Editing a nanobody against a Methylogaea oryzae carrier domain

The target is the carrier domain-containing protein from Methylogaea oryzae.

Target sequence: MKEEILAKVAEYIINAGDLKLKPEEVTENLSLKDDLDLDSVGSLTAIMDLEEHYDIVVEDKQLLGLQTVGDVVALIESGLAAKS

Starting nanobody, numbered sequentially along the chain: QVQLQESGGGLVQAGGSLRLTCALSERIRKFFALGWFRQPPGKEREFVASLIYRIGEAHYTDSVKGRFTISRDNAENTLYLQMNSLKTEDTAVYYCAASRSPNYDDPEAYAYWGQGTQVTVSS

Folding the sequences together gives this model.
């Protein structure tokens, strides 16, 4: 479950930023801005695509303070838990 | 079905102001970007302003920066364009539009459009 979520988050981040990385190179510790050069538009692109993929709702206040890939994974985990 | 309806256009003297309103049938947060475009007489539709609501970012074409402001209401059903210090070259049909795509300044990325409202700026 978490490994699958990380792999999917990595895929969408790579697509949103048009990054030249393999999914396995995107680890939870990487900074969206500093390590992946993903701006706020790119980050939102990834989040909205993930919302659609997982059929979850992310509240706008949850977007505040997102800094790492791991933060995005946790956001998705939280959204999935709220559905059950 | 998404519906957009512009209002607030009209005739105004150069240096004047107008506020355009766009009523949406859905909440603004459902869209990646909300935009204003315009079509001057005899020209193609061009980008004016966009709002990426969920991150609070507004983008403007260079010719309107400092004069136009894009905003929305608290109920998230209405998009505004406040146009100040209007010039004759601002004369156009103004359209509001909504997109689920991150290409916020490309009219081809917008799937939903209003019918347009005429703005005429006289000298």
């Amino acid at each position: 479950m978490k490994e699958e979520i990380l792999a999917k988050v990595a895929e969408y981040i790579i697509n949103a930023g048009d990054l030249k990385l393999k999914p396995e190179e995107v680890t939870e510790n990487l900074s969206l801005k500093d390590d992946l050069d993903l701006d706020s538009v790119g980050s939102l692109t990834a989040i909205m695509d993930l919302e659609e993929h997982y059929d979850i709702v992310v509240e706008d206040k949850q977007l505040l303070g997102l800094q790492t890939v791991g933060d995005v994974v946790a956001l998705i985990e939280s959204g999935l838990a709220a559905k059950s | 079905q998404v519906q957009l309806q512009e209002s607030g256009g009209g005739l105004v003297q150069a240096g004047g102001s107008l506020r355009l309103t766009c009523a949406l049938s859905e909440r603004i947060r459902k869209f990646f970007a909300l935009g204003w475009f315009r079509q001057p007489p005899g020209k193609e539709r061009e980008f004016v302003a966009s709002l990426i609501y969920r991150i609070g970012e507004a983008h403007y074409t260079d010719s309107v920066k400092g004069r136009f402001t894009i905003s929305r209401d608290n109920a998230e059903n209405t998009l505004y364009l406040q146009m100040n210090s209007l010039k004759t070259e601002d004369t156009a049909v103004y359209y509001c539009a909504a997109s689920r795509s991150p290409n916020y300044d490309d009219p081809e990325a917008y799937a939903y459009w209003g019918q347009g409202t005429q703005v005429t700026v006289s000298s």

All structures and binding outcomes here are computed predictions, plausible estimates rather than measurements.

Q: Is editing binder Tyr53 to Trp and Ser99 to Gly predicted to raise, lower or preserve binding?

A: Preserve it. In CDR2, Tyr53 only grazes target Asp60, and Trp makes no lasting contact; neither does Ser or Gly at 99 in CDR3. Binder Arg54 leaves target Leu44 at no apparent cost. The starting design remains the reference, the best so far, on which edits are made.

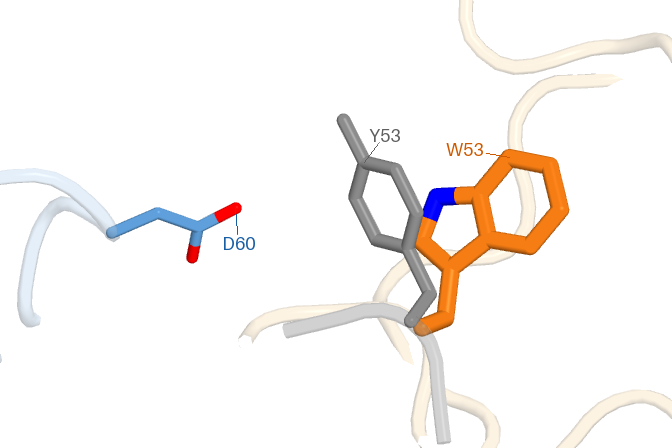
Tyr53 to Trp near target Asp60, with the old side chain gray, the new one orange and target residues blue. These views use one predicted model apiece and draw its polar contacts as dashes; the text goes by what most predictions agree on, which may be fewer bonds.

Q: The design with Arg29 to Ser and Phe32 to Trp binds about as well as the reference. True or false?

A: False; predicted binding is worse. In the reference's CDR1, Arg29 forms a salt bridge with target Asp60, and Phe32 covers target Val41, Leu44, Thr45 and Met48, a largely hydrophobic helical patch. The design cannot be placed reliably, so lost charge and excess bulk are only possible causes.

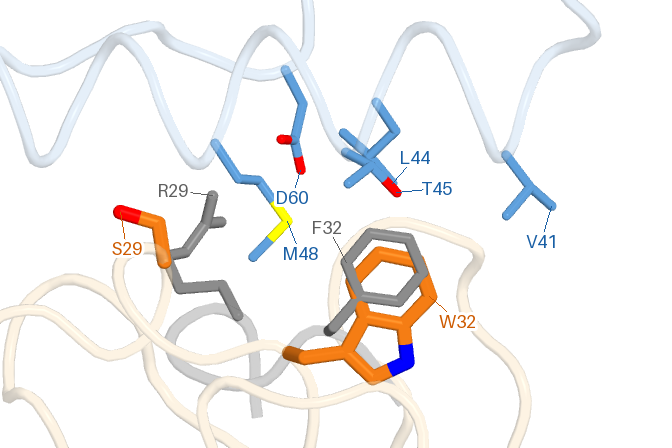
Arg29 to Ser and Phe32 to Trp, with target Val41, Leu44, Thr45, Met48 and Asp60.

Q: With Tyr53 to Trp and Gly56 to Val, is predicted binding increased, decreased or unchanged?

A: Increased, making this the reference. Neither new residue holds the target, but binder Arg29 gains a salt bridge to target Glu51 and a hydrogen bond to target Val58's backbone, while binder Arg54 trades target Leu44 for Leu63. Replacing flexible glycine may steady CDR2, though Trp53 could contribute.

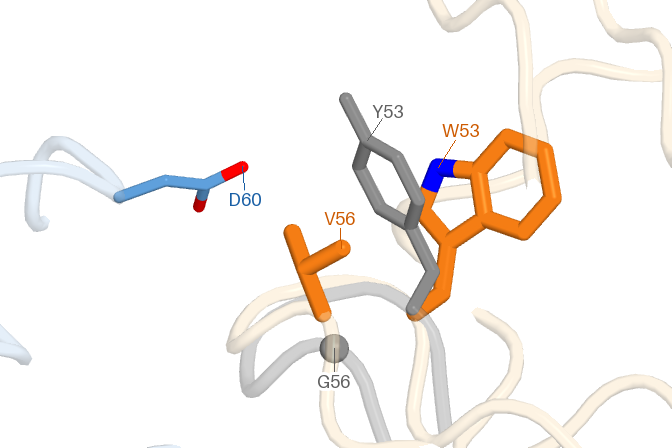
Tyr53 to Trp and Gly56 to Val, with target Asp60.

Q: What do Val56 to Gly and Tyr104 to Trp do to the complex's predicted strength?

A: They weaken it. Val56 has no stable target contact, Tyr104 just brushes target Val41, and the new arrangement is uncertain. The contacts do not explain the loss.

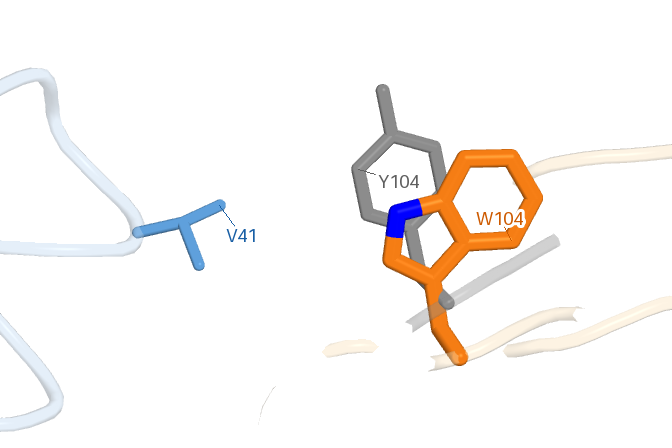
Tyr104 to Trp, with target Val41.

Q: Weaker or stronger: the binder with Arg54 to Trp and Ile55 to Phe?

A: Much weaker, in the prediction. Arg54 pairs with target Glu51 and Asp60 and hydrogen-bonds to the target's Val58 backbone, while Ile55 rests against target Ser40 and Leu63. No dependable placement emerges with the aromatics, which lack the positive charge and may crowd the site.

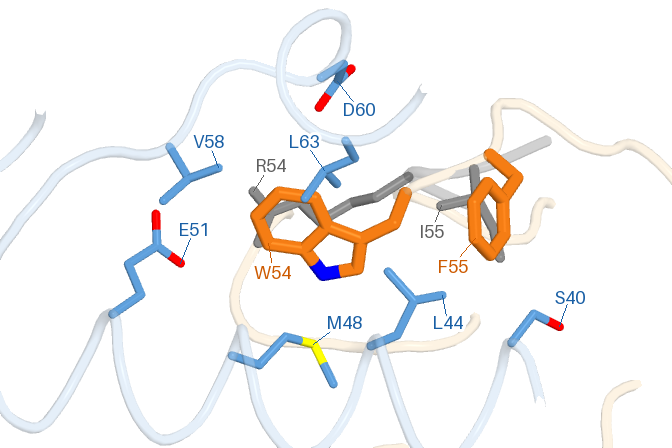
Arg54 to Trp and Ile55 to Phe, with target residues including Ser40, Glu51, Val58, Asp60 and Leu63.

Q: Do Arg54 to Tyr and Glu57 to Ser raise, lower or preserve predicted binding?

A: They lower it. Tyr54 lies against target Leu44 without arginine's salt bridges, and Ser57 loses glutamate's hydrogen bond to target Ser40. The binder shifts, and its Arg27 finds target Glu52, Asp55 and Ile56, apparently too little compensation.

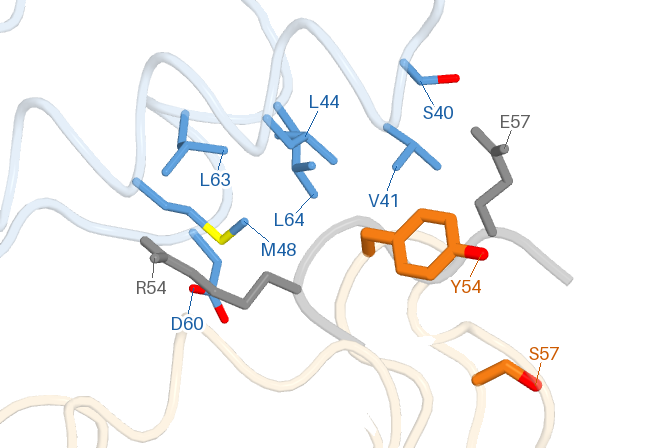
Arg54 to Tyr and Glu57 to Ser, with target residues including Ser40, Leu44 and Asp60.

Q: Lys30 to Gln and Pro102 to Ala leave binding about equal to the reference's. True or false?

A: True, as modelled. Before and after, binder position 30 skims target Met48, and 102 skims target Val41 and Thr45. Such marginal contacts probably leave little to lose. The reference stays.

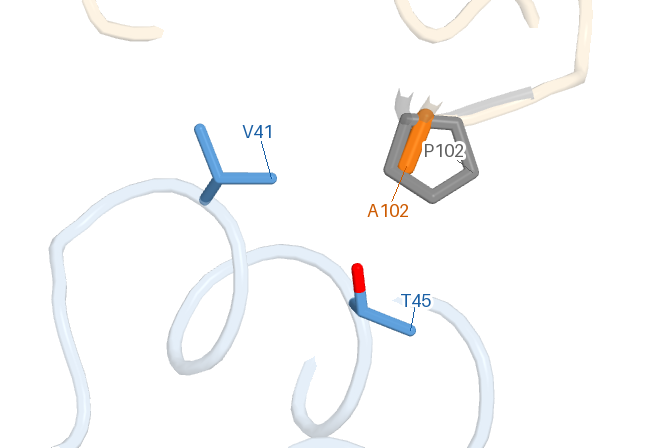
Pro102 to Ala, with target Val41 and Thr45.

Q: Is binding increased, decreased or unchanged by Phe31 to Leu and Phe32 to Leu?

A: Increased, by prediction, and both edits carry forward. Position 31 still grazes target Met48, and Leu32 touches the hydrophobic patch more lightly than Phe. Binder Lys30 gains a salt bridge with target Glu52, and binder Ile52 settles on target Val41, while binder Arg29 releases target Glu51 and Val58. Smaller side chains may let the loops reseat.

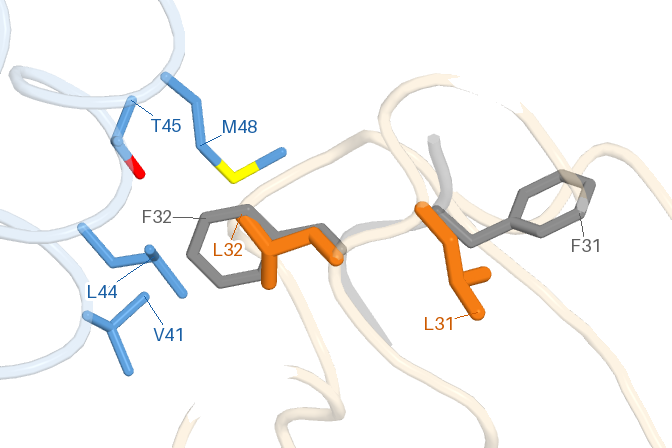
Phe31 to Leu and Phe32 to Leu, with target Val41, Leu44, Thr45 and Met48.

Q: What do Leu31 to Phe and Ile52 to Leu do to the modelled complex's strength?

A: They weaken it greatly. In the reference, Leu31 hardly reaches target Met48, while Ile52 sits on target Val41. Leucine's different branching may fit poorly there, but the design has no reliable placement and Phe31 could share the blame.

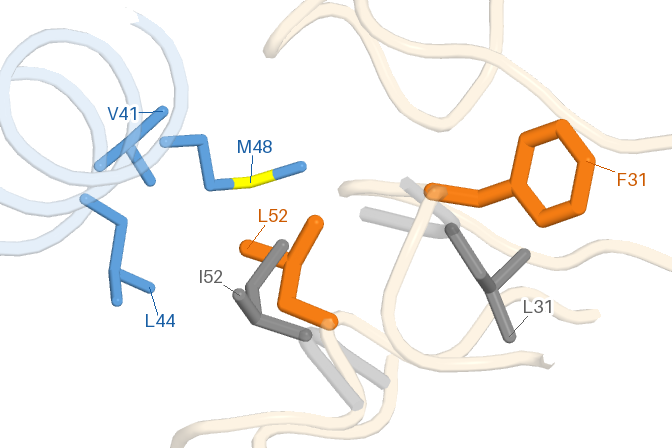
Leu31 to Phe and Ile52 to Leu, with target Val41, Leu44 and Met48.

Q: Weaker or stronger: the binder with Leu32 to Phe and Tyr104 to Ser?

A: Weaker, as computed. Phe32 meets target Val41, Leu44 and Met48 more fully than Leu, but Ser104 loses the contact that Tyr104 now makes with target Val41. Removing that ring plausibly outweighs the regained packing.

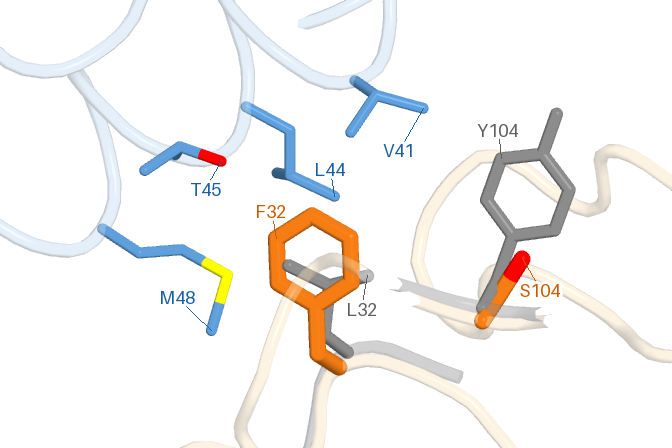
Leu32 to Phe and Tyr104 to Ser, with target Val41, Leu44, Thr45 and Met48.

Q: Do Ile52 to Leu and Glu57 to Ser raise, lower or preserve expected binding?

A: They lower it sharply. Ile52 and Glu57 hold neighboring target residues, Val41 and Ser40, and without them the binder's placement is unclear. Both edits appear in earlier losses, suggesting that shape at 52 and reach at 57 matter, though neither is tested alone.

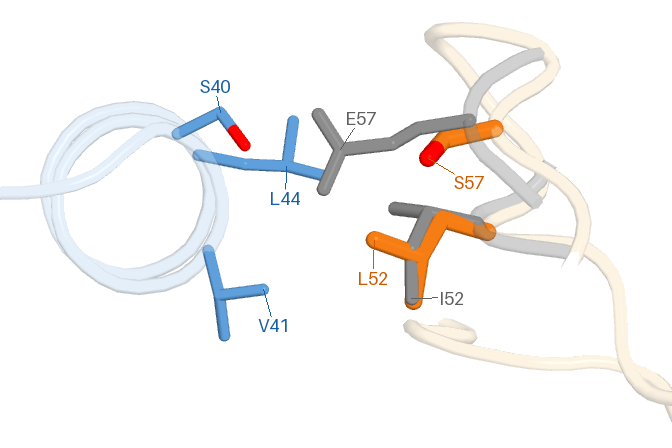
Ile52 to Leu and Glu57 to Ser, with target Ser40, Val41 and Leu44.

Q: The design with Arg54 to Lys and Ile55 to Val roughly matches the reference. True or false?

A: False; predicted binding is far worse. Arg54 links target Glu51, Asp60 and Val58, and Ile55 here contacts target Leu63 and Leu64. The new contacts are uncertain. Lysine keeps the charge but lacks arginine's broad array of hydrogen-bond donors, and valine is shorter; either could matter.

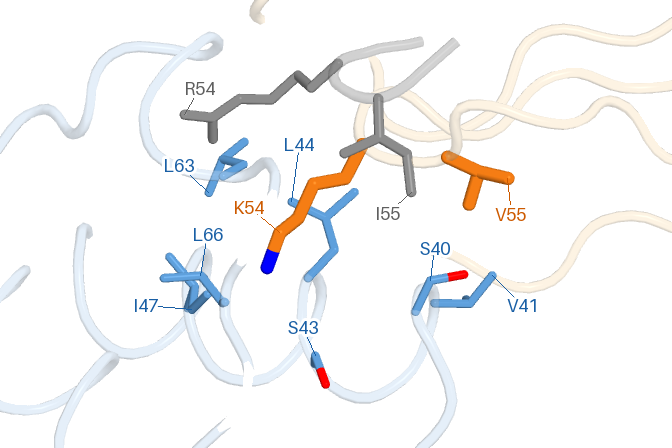
Arg54 to Lys and Ile55 to Val, overlaid on the reference pose, with target residues including Ser40, Leu44 and Leu63.

Q: With Leu31 to Phe and Val56 to Gly, is computed binding increased, decreased or unchanged?

A: Greatly decreased. Position 31 still skims target Met48 and 56 still holds nothing, so their own contacts offer no explanation. Binder Lys30 loses its salt bridge to target Glu52 while binder Arg29 regains one to target Glu51, hinting at altered loop shape.

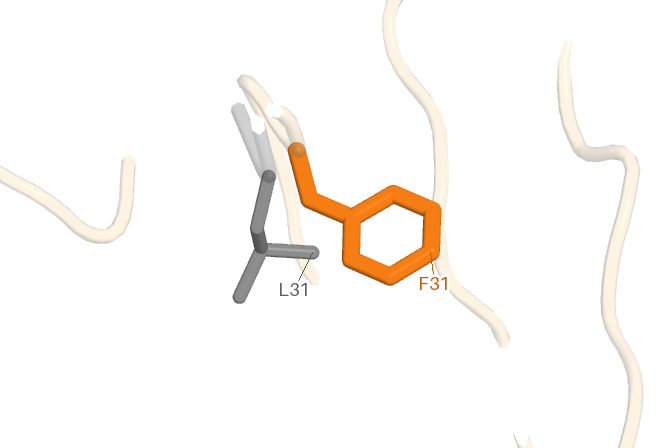
Leu31 to Phe, with no target residue near enough to draw.

Q: What do Lys30 to Asn and Leu32 to Phe do to the complex's predicted strength?

A: They strengthen it, giving a new reference. Asn30 gives up salt bridges with target Asp49 and Glu52 and merely brushes Met48, but Phe32 turns light contact into packing across target Val41, Leu44, Thr45 and Met48. With binder Tyr104 retained this time, that coverage may outweigh the lost charge pairs.

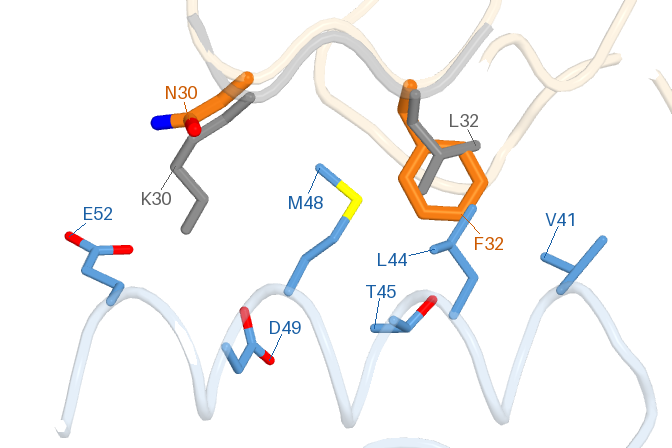
Lys30 to Asn and Leu32 to Phe, with target Val41, Leu44, Thr45, Met48, Asp49 and Glu52.

Q: Weaker or stronger: the binder with Phe32 to Thr and Ile55 to Lys?

A: Much weaker, as modelled, with no trustworthy placement. Threonine is probably too small to cover Phe32's patch, and lysine brings charge where Ile55 lies against target Ser40 and Leu63.

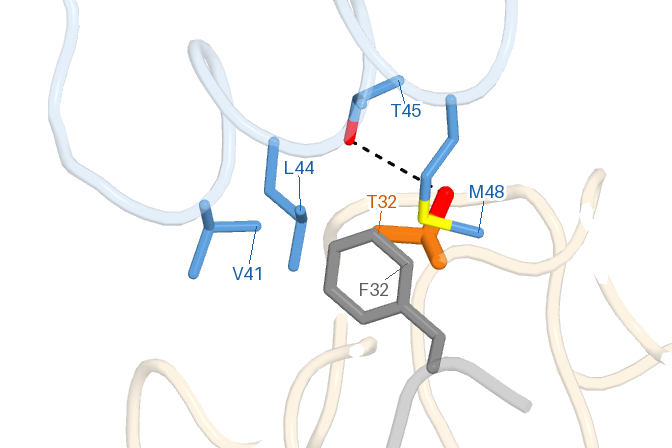
Phe32 to Thr, with target Val41, Leu44, Thr45 and Met48.

Q: Do Phe32 to Tyr and Pro102 to Ala raise, lower or preserve predicted binding?

A: They lower it steeply. Tyr32 keeps target Leu44 and Met48 but replaces its other packing with hydrogen bonds to target Thr45 and the Val41 backbone. Position 102 stays marginal, and Ala there was tolerated in an earlier pair, so suspicion falls on tyrosine's hydroxyl, which may be costly to bury.

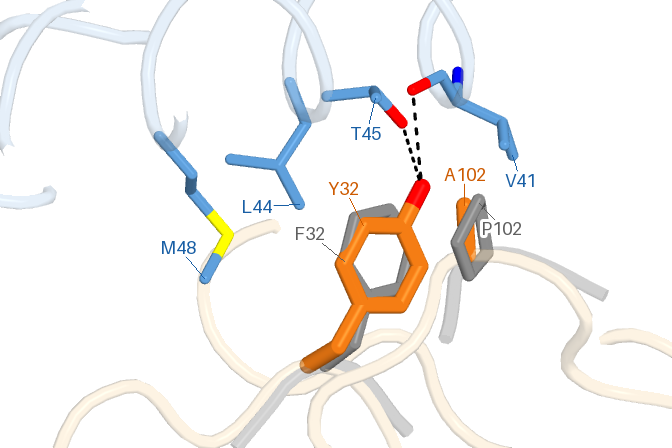
Phe32 to Tyr and Pro102 to Ala, with target Val41, Leu44, Thr45 and Met48.

Q: The design with Phe32 to Arg and Ile55 to Glu binds about as well as the reference. True or false?

A: False; it is expected to bind far worse. Charges replace the hydrophobic side chains on the target's helical patch and Leu63, and no convincing placement results. Those surfaces probably cannot repay the cost of stripping water from charged groups.

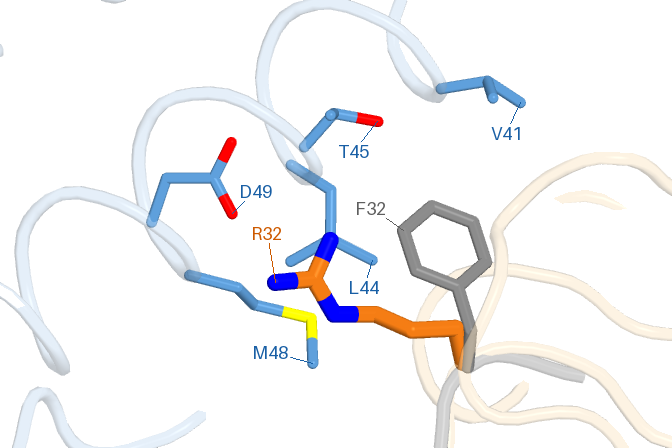
Phe32 to Arg, overlaid on the reference pose, with target Val41, Leu44, Thr45, Met48 and Asp49.

The best design overall carries Lys30 to Asn, Phe31 to Leu, Tyr53 to Trp and Gly56 to Val. It is predicted to bind far better than the start, with a confidently modelled interface.

Final sequence: QVQLQESGGGLVQAGGSLRLTCALSERIRNLFALGWFRQPPGKEREFVASLIWRIVEAHYTDSVKGRFTISRDNAENTLYLQMNSLKTEDTAVYYCAASRSPNYDDPEAYAYWGQGTQVTVSS

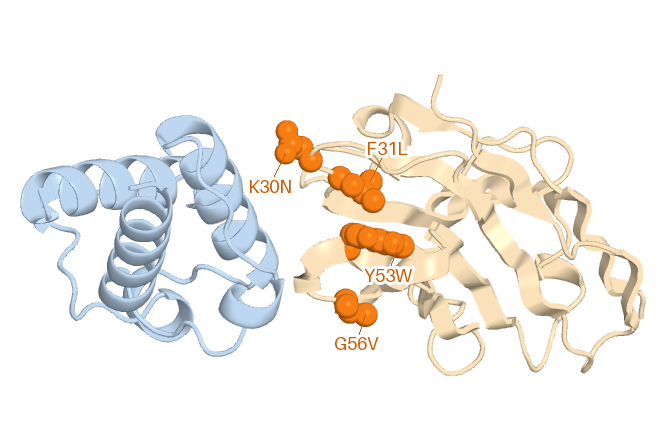
The final complex, with the target pale blue, the binder pale orange and side chains that differ from the start as orange spheres.

The predictions favor hydrophobic cover for the target's helical patch: binder Phe32 across target Val41, Leu44, Thr45 and Met48, with binder Ile52 and Tyr104 also on Val41. They favor Arg at binder position 54 to join target Glu51, Asp60 and the Val58 backbone, Ile at 55 against target Ser40 and Leu63, and Glu at 57 to hydrogen-bond with target Ser40. Binder Leu31 and Val56 may help indirectly through loop shape.

Because the edits come in pairs, individual preferences remain inferences. Leu can serve at binder position 32, but the predictions disfavor designs with polar, charged or larger residues there, charge at 55, a replacement for Arg54 or Tyr104, or even the modest Ile52 to Leu.